# Mutations in a nanobody modelled against a carrier domain-containing protein

The target was a carrier domain-containing protein from Gammaproteobacteria.

Target sequence: MVNREIVMDYILSCLQDLVKNGVEIKPDSDLVNDLGLESIKVMDLLMMLEDRFDISIPINILLDVKTPAQLMETLLPWLENN

Starting nanobody binder, numbered sequentially along the chain: QVQLQESGGGLVQAGGSLRLSCAASGNIDALRIMGWYRQAPGKEREFVAAIRRGGRTRYADSVKGRFTISRDNAKNTVYLQMNSLKPEDTAVYYCASINLGYWGQGTQVTVSS

Folding the sequences together gives this model.
């Protein structure tokens, strides 16, 4: 069963592995400005999500995503339809 | 505790082909997502291709149709077949375990015109 809590927890867990030590990660943290994610690490995050949930995510839906909460909201329709 | 060793790089003429290999050793049961990245002089490292354990693949737009990633789970080896090579493909190519964050040391690919 996939719900919002499971998706958010996984996103935050992935970010712990991708972000420099000592940076606080919150659902409203800006992925680039607050967390310092480079585009290469955003691709890594995408692929980790595709693997965890066994889906294909178009890269273009991430262009407007700035926070983990926005990522979760954007991802949920893909999870429900796939 | 995972080691990644790239091989197969070299010098090739434009339009030619190369096949890169990435052999994994150590605690390999945790390897789920393997991929290739590249970095040209003076540029940022960029994603090239990835393959999941189940075989699903993803490619950067710049290499789609020319590069093919594949995986031999019995040999714990990931391959990158690079066809129709262009001078713009010149870079150091890095093998990576994307879900674990391990990187190889890189192999140089040089495409001459």
């Amino acid at each position: 069963m996939v719900n919002r809590e499971i998706v958010m927890d996984y996103i935050l867990s992935c970010l712990q592995d991708l972000v420099k030590n000592g940076v606080e990660i919150k659902p409203d943290s800006d992925l680039v400005n607050d967390l310092g994610l480079e585009s290469i690490k955003v691709m890594d995050l995408l692929m980790m999500l595709e693997d965890r949930f066994d889906i294909s995510i178009p890269i273009n839906i991430l262009l407007d995503v700035k926070t983990p909460a926005q990522l979760m909201e954007t991802l949920l329709p893909w999870l429900e339809n796939n | 505790q995972v080691q990644l060793q790239e091989s197969g790089g070299g010098l090739v003429q434009a339009g030619g082909s190369l096949r890169l290999s990435c052999a994994a050793s150590g605690n390999i049961d945790a390897l789920r997502i393997m991929g290739w990245y590249r970095q040209a002089p003076g540029k940022e490292r960029e994603f090239v291709a990835a393959i999941r354990r189940g075989g699903r693949t993803r490619y950067a737009d710049s290499v789609k149709g020319r590069f093919t990633i594949s995986r031999d789970n019995a040999k714990n080896t990931v391959y990158l077949q690079m066809n129709s090579l262009k001078p713009e493909d010149t870079a150091v190519y890095y093998c990576a375990s994307i879900n674990l964050g391990y990187w190889g040391q890189g192999t140089q690919v040089t495409v001459s015109s």

All structures and changes in binding reported here were predicted, and none was measured.

Mutant 1. With R52F in CDR2 and L100S in CDR3, the binder ranked higher than the starting sequence and became the working design. R52 had formed a salt bridge with target D54 and a hydrogen bond to the E50 backbone. F52 gave up both but still lay against E50 and D51 and added M47, while binder R56 took over the backbone bond. An aromatic ring may suit this methionine-bearing helix, although L100S could also have contributed, despite making no lasting contact.

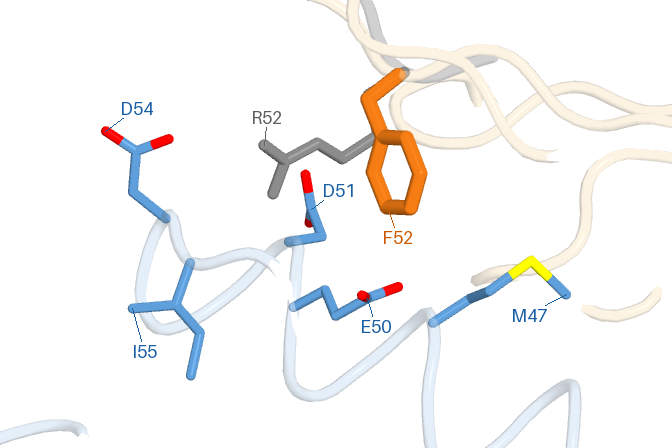
R52F beside target M47, E50, D51 and D54, with the old side chain gray, the new one orange and target residues blue. These views use one predicted model apiece and draw its polar contacts as dashes; some don't hold up in repeat predictions, and the text doesn't count them.

Mutant 2. R56Q and R58L, both in CDR2, were computed to be strongly unfavorable. The arginines had paired with target E50 and hydrogen-bonded to the backbone at E50, I55 and I57. The mutant could not be placed reliably, plausibly because two positive charges had been removed from an acidic surface.

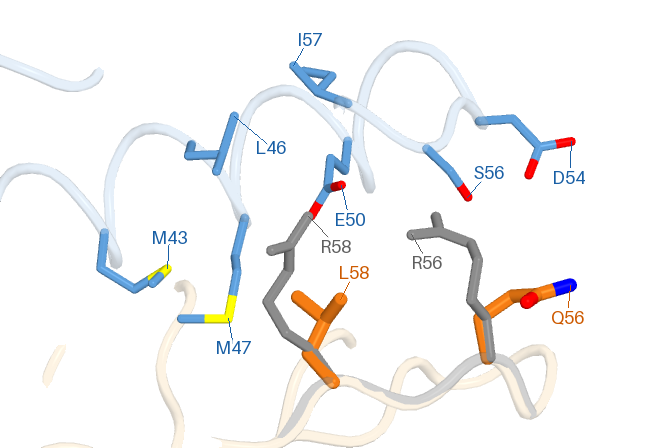
R56Q and R58L laid onto the earlier design's pose, near target M47, E50, D54 and I57.

Mutant 3. Combining I33Y in CDR1 with R58K ranked far lower than the working design. I33 had rested against target M47, M48 and D51, where a tyrosine might be too bulky, whereas lysine preserved the charge facing E50. No dependable complex emerged to separate the two effects.

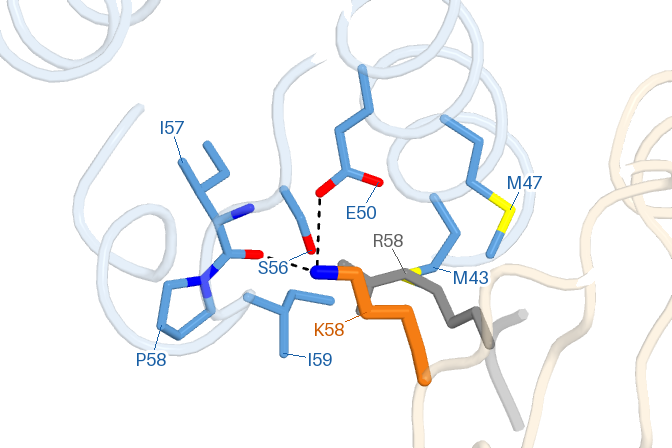
R58K with target M43, M47, E50 and I57.

Mutant 4. R32Y in CDR1, together with F52R, also ranked much lower. Tyrosine could not replace the salt bridge from R32 to target D51, and the reversion at 52 removed the ring beside M47. Either loss could have mattered, but the binding mode was uncertain.

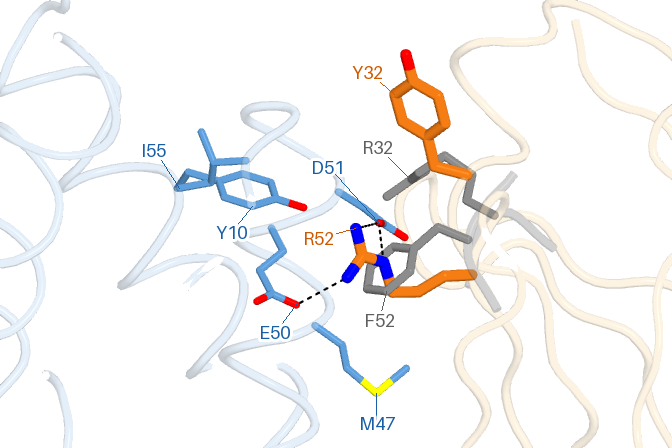
R32Y and F52R with target M47, E50 and D51.

Mutant 5. R58K with N99P in CDR3 ranked far higher and became the working design. K58 kept the arginine's contact with target M47, its salt bridge to E50 and its bond to the I57 backbone, and added packing against E50 and I59. Binder F47 also reached I59. P99 settled against target M48, which N99 had only grazed, although binder I33 lost that contact. Better nonpolar packing and a stiffer CDR3 may both have helped. The tolerance of K58 here made I33Y the likelier problem in mutant 3.

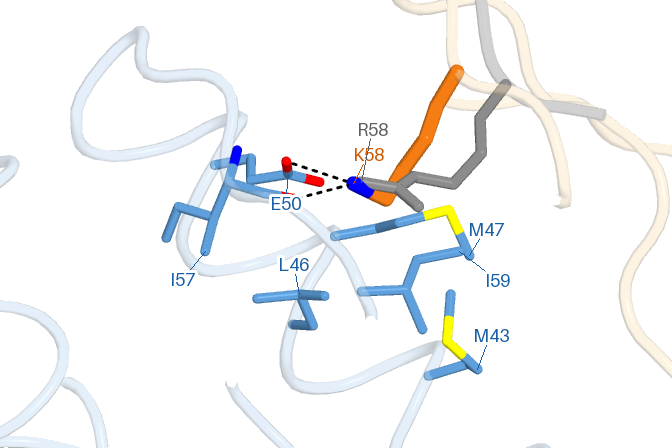
R58K with target M47, E50, I57 and I59.

Mutant 6. The pair F52N and P99N was computed to be highly unfavorable. Polar amides replaced the rings that had covered target M47 and M48, presumably a poor match for methionine. The model gave no trustworthy arrangement of the two chains.

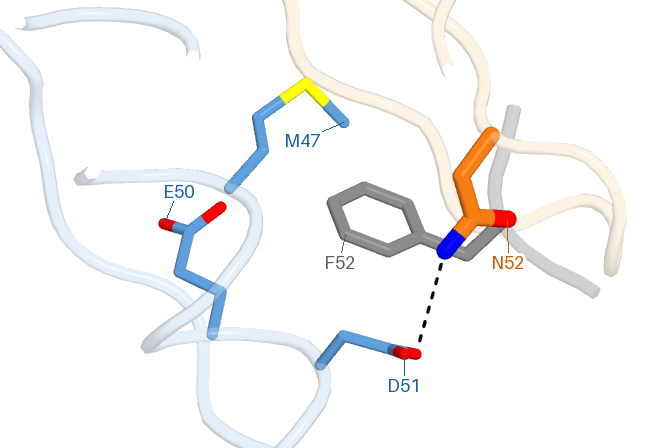
F52N with target M47, E50 and D51.

Mutant 7. Restoring both original arginines through F52R and K58R ranked far lower. R52 regained its salt bridge to target D54 and its bond to the E50 backbone but lost M47. R58 still paired with E50, yet neither it nor binder F47 reached I59. The added polar bonds apparently did not repay the lost packing, and keeping P99 was not enough to compensate.

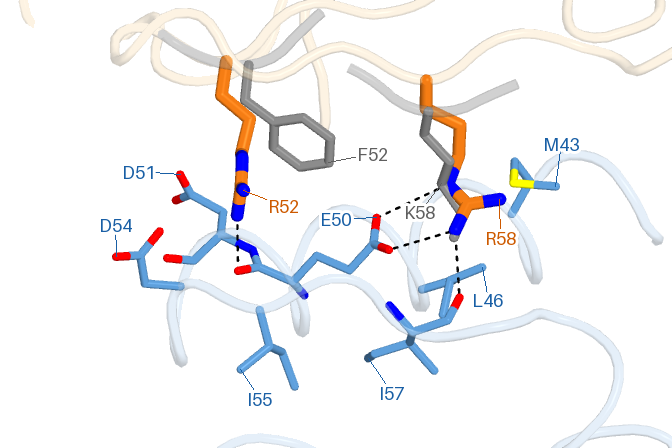
F52R and K58R with target E50, D51, D54 and I57.

Mutant 8. A large drop in rank followed R32K and R56L. R56 had bridged to target D54 in a loop and donated hydrogen bonds to the E50 and I55 backbone, none of which a leucine side chain can do. Lysine retained the charge near D51, making R56L the more obvious suspect, though the complex was too uncertain to confirm this.

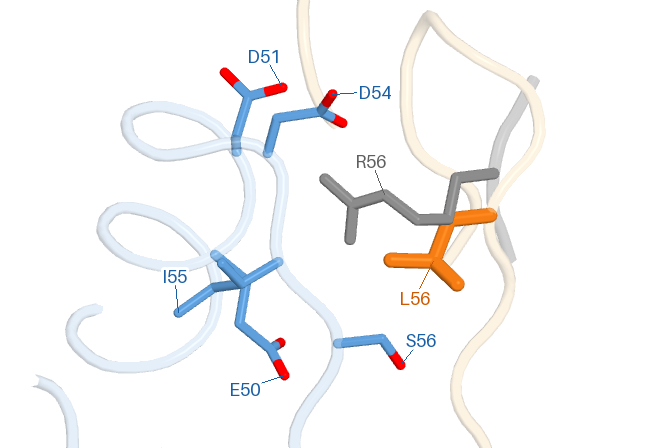
R56L with target E50, D54 and I55.

Mutant 9. R56K plus K58L was computed to be very unfavorable. Leucine could not reproduce the bonds from K58 to target E50 and I57, and lysine at 56 offered fewer hydrogen-bonding groups than arginine. No reliable structure was obtained, so these explanations remained inferences.

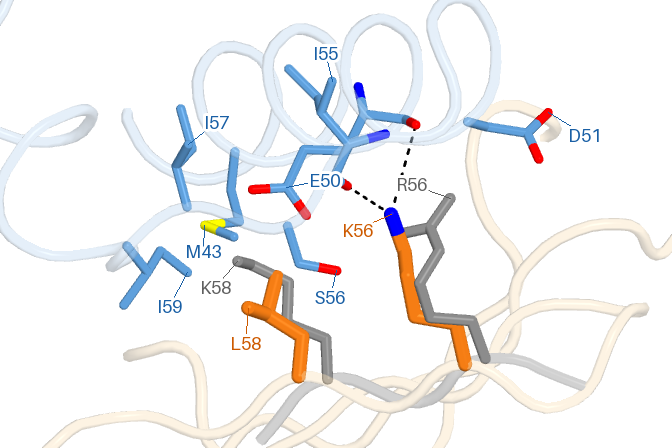
R56K and K58L with target E50, I55, I57 and I59.

Mutant 10. The mutant carrying R32K and P99A ranked lower, though not drastically. K32 only brushed target D51, where arginine had formed a salt bridge, suggesting that charge alone was insufficient without arginine's reach. A99 still packed against target M48, but losing the rigidity of proline may have added to the cost.

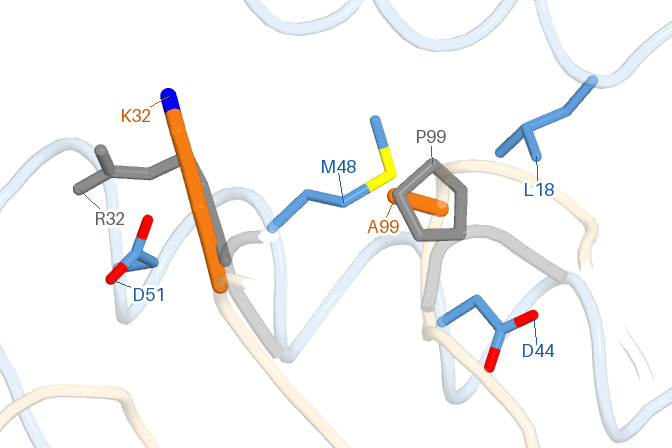
R32K and P99A with target D44, M48 and D51.

Mutant 11. P99T and S100L, adjacent in CDR3, ranked far below the working design. T99 scarcely met target M48, and neither serine nor leucine at 100 held a persistent contact. Weaker packing or an altered loop shape could have been responsible, but the contacts explained little of so large a change.

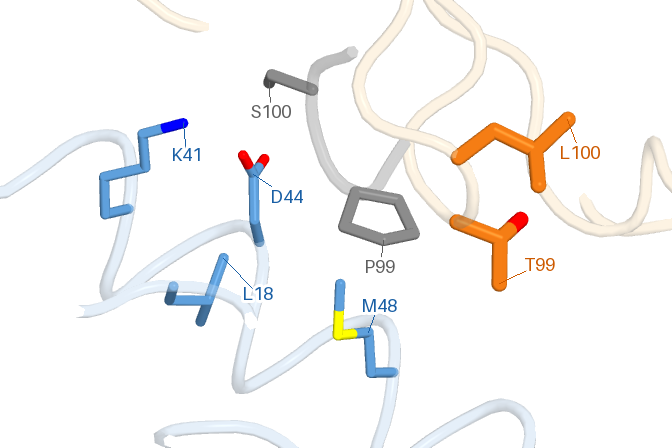
P99T and S100L with target K41, D44 and M48.

Mutant 12. R32G with R56L was computed to be strongly unfavorable. The mutations removed the positive partners of target D51 and D54, and no credible binding mode was found. As in mutant 8, leucine was probably ill suited to the polar surroundings of position 56.

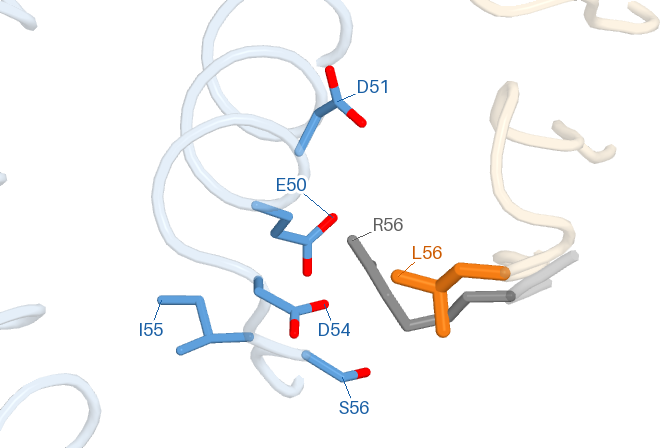
R56L with target E50, D51, D54 and I55.

Mutant 13. Introducing K58N and P99N gave a much lower rank. Asparagine lacked the length and charge with which K58 had spanned target M47, E50 and I59, and N99 had previously made little contact with M48. These were plausible causes, although the mutant's placement was unresolved.

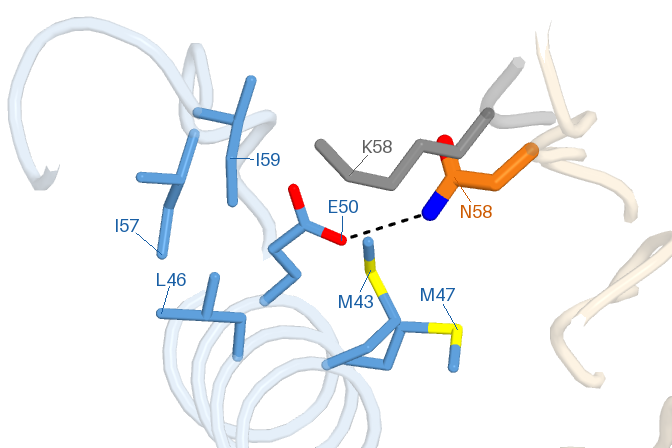
K58N with target M47, E50, I57 and I59.

Mutant 14. F52L and P99N together ranked far lower, again without a dependable complex. Leucine kept position 52 nonpolar but lacked the flat face that had lain across target M47, E50 and D51. Because the proline beside target M48 was also lost, leucine itself could not be judged.

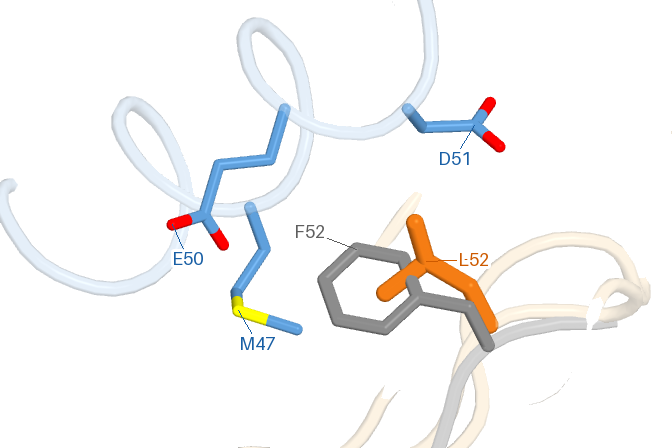
F52L with target M47, E50 and D51.

Mutant 15. For R32Y with F52V, the computed effect was highly unfavorable. The charge opposite target D51 was gone, and valine was probably too short to cover M47 as phenylalanine had. The model could not settle on an interface.

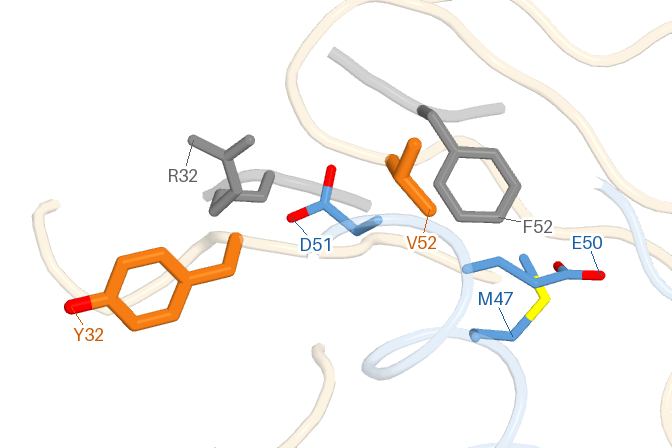
R32Y and F52V with target M47, E50 and D51.

Mutant 16. The CDR2 mutations F52H and K58A ranked much lower. H52 gained a hydrogen bond to target D51 but lost M47, while A58 touched only M47, giving up E50, I57 and I59. New packing by binder R45, A50 and R56, against target I40, M47 and I55 respectively, seemingly did not offset these losses.

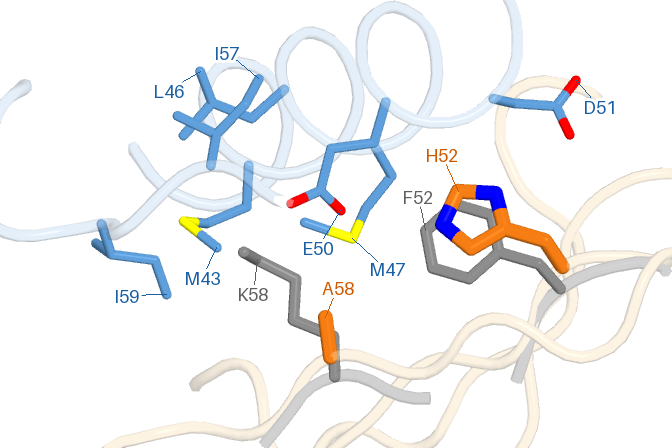
F52H and K58A with target M47, E50, D51, I57 and I59.

Mutant 17. With L31I in CDR1 and G101R in CDR3, the binder ranked higher, and both mutations were kept. Neither position touched the target consistently before or after, but binder R45 gained packing against target I40, and P99 against D44. A shift in loop shape or longer-range attraction of R101 to the acidic target was possible, though the contacts established neither.

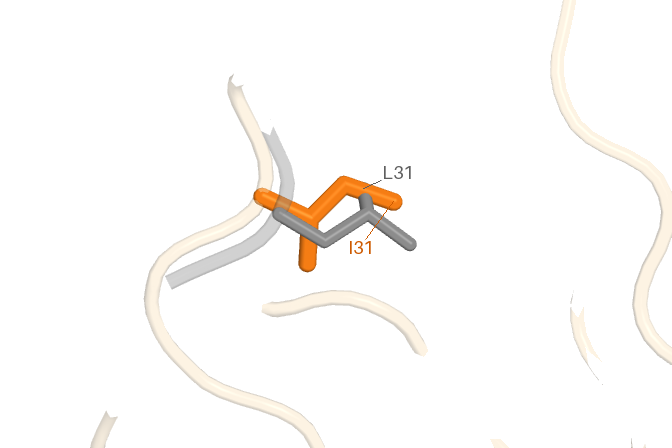
L31I, with no target residue close enough to be drawn.

Mutant 17 was the best design overall. It carried L31I, R52F, R58K, N99P, L100S and G101R, ranked far higher than the starting nanobody, and had a confidently predicted interface.

Final sequence: QVQLQESGGGLVQAGGSLRLSCAASGNIDAIRIMGWYRQAPGKEREFVAAIFRGGRTKYADSVKGRFTISRDNAKNTVYLQMNSLKPEDTAVYYCASIPSRYWGQGTQVTVSS

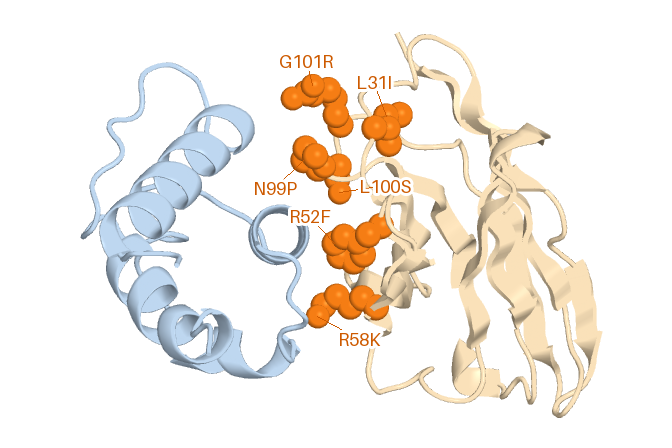
The whole final complex, with the target pale blue, the binder pale orange and side chains that differ from the start as orange spheres.

The predictions favored nonpolar cover for the target's helical methionines and I59, bordered by positive charges. Binder F52, I33, F47 and I98 gathered around target M47, with F47 also reaching M43 and I59, while P99 covered M48. Binder R32, R56 and K58 formed salt bridges with target D51, D54 and E50, respectively, and K58 also bonded to the I57 backbone and packed against I59. In the final model, binder Y37 and S100 hydrogen-bonded to target D44, and framework Y37, R45 and W103 lay against I40; the framework positions and I98 were never varied.

Since every mutant carried two mutations, individual preferences remain inferences. On that basis, the predictions favored phenylalanine at binder position 52, proline at 99, arginine at 32 and 56, lysine at 58 and a compact nonpolar residue at 33. They disfavored neutralizing or shortening the basic side chains, enlarging position 33 to tyrosine, and trading the packing against the target's methionines for polar groups, even where a hydrogen bond or salt bridge was gained.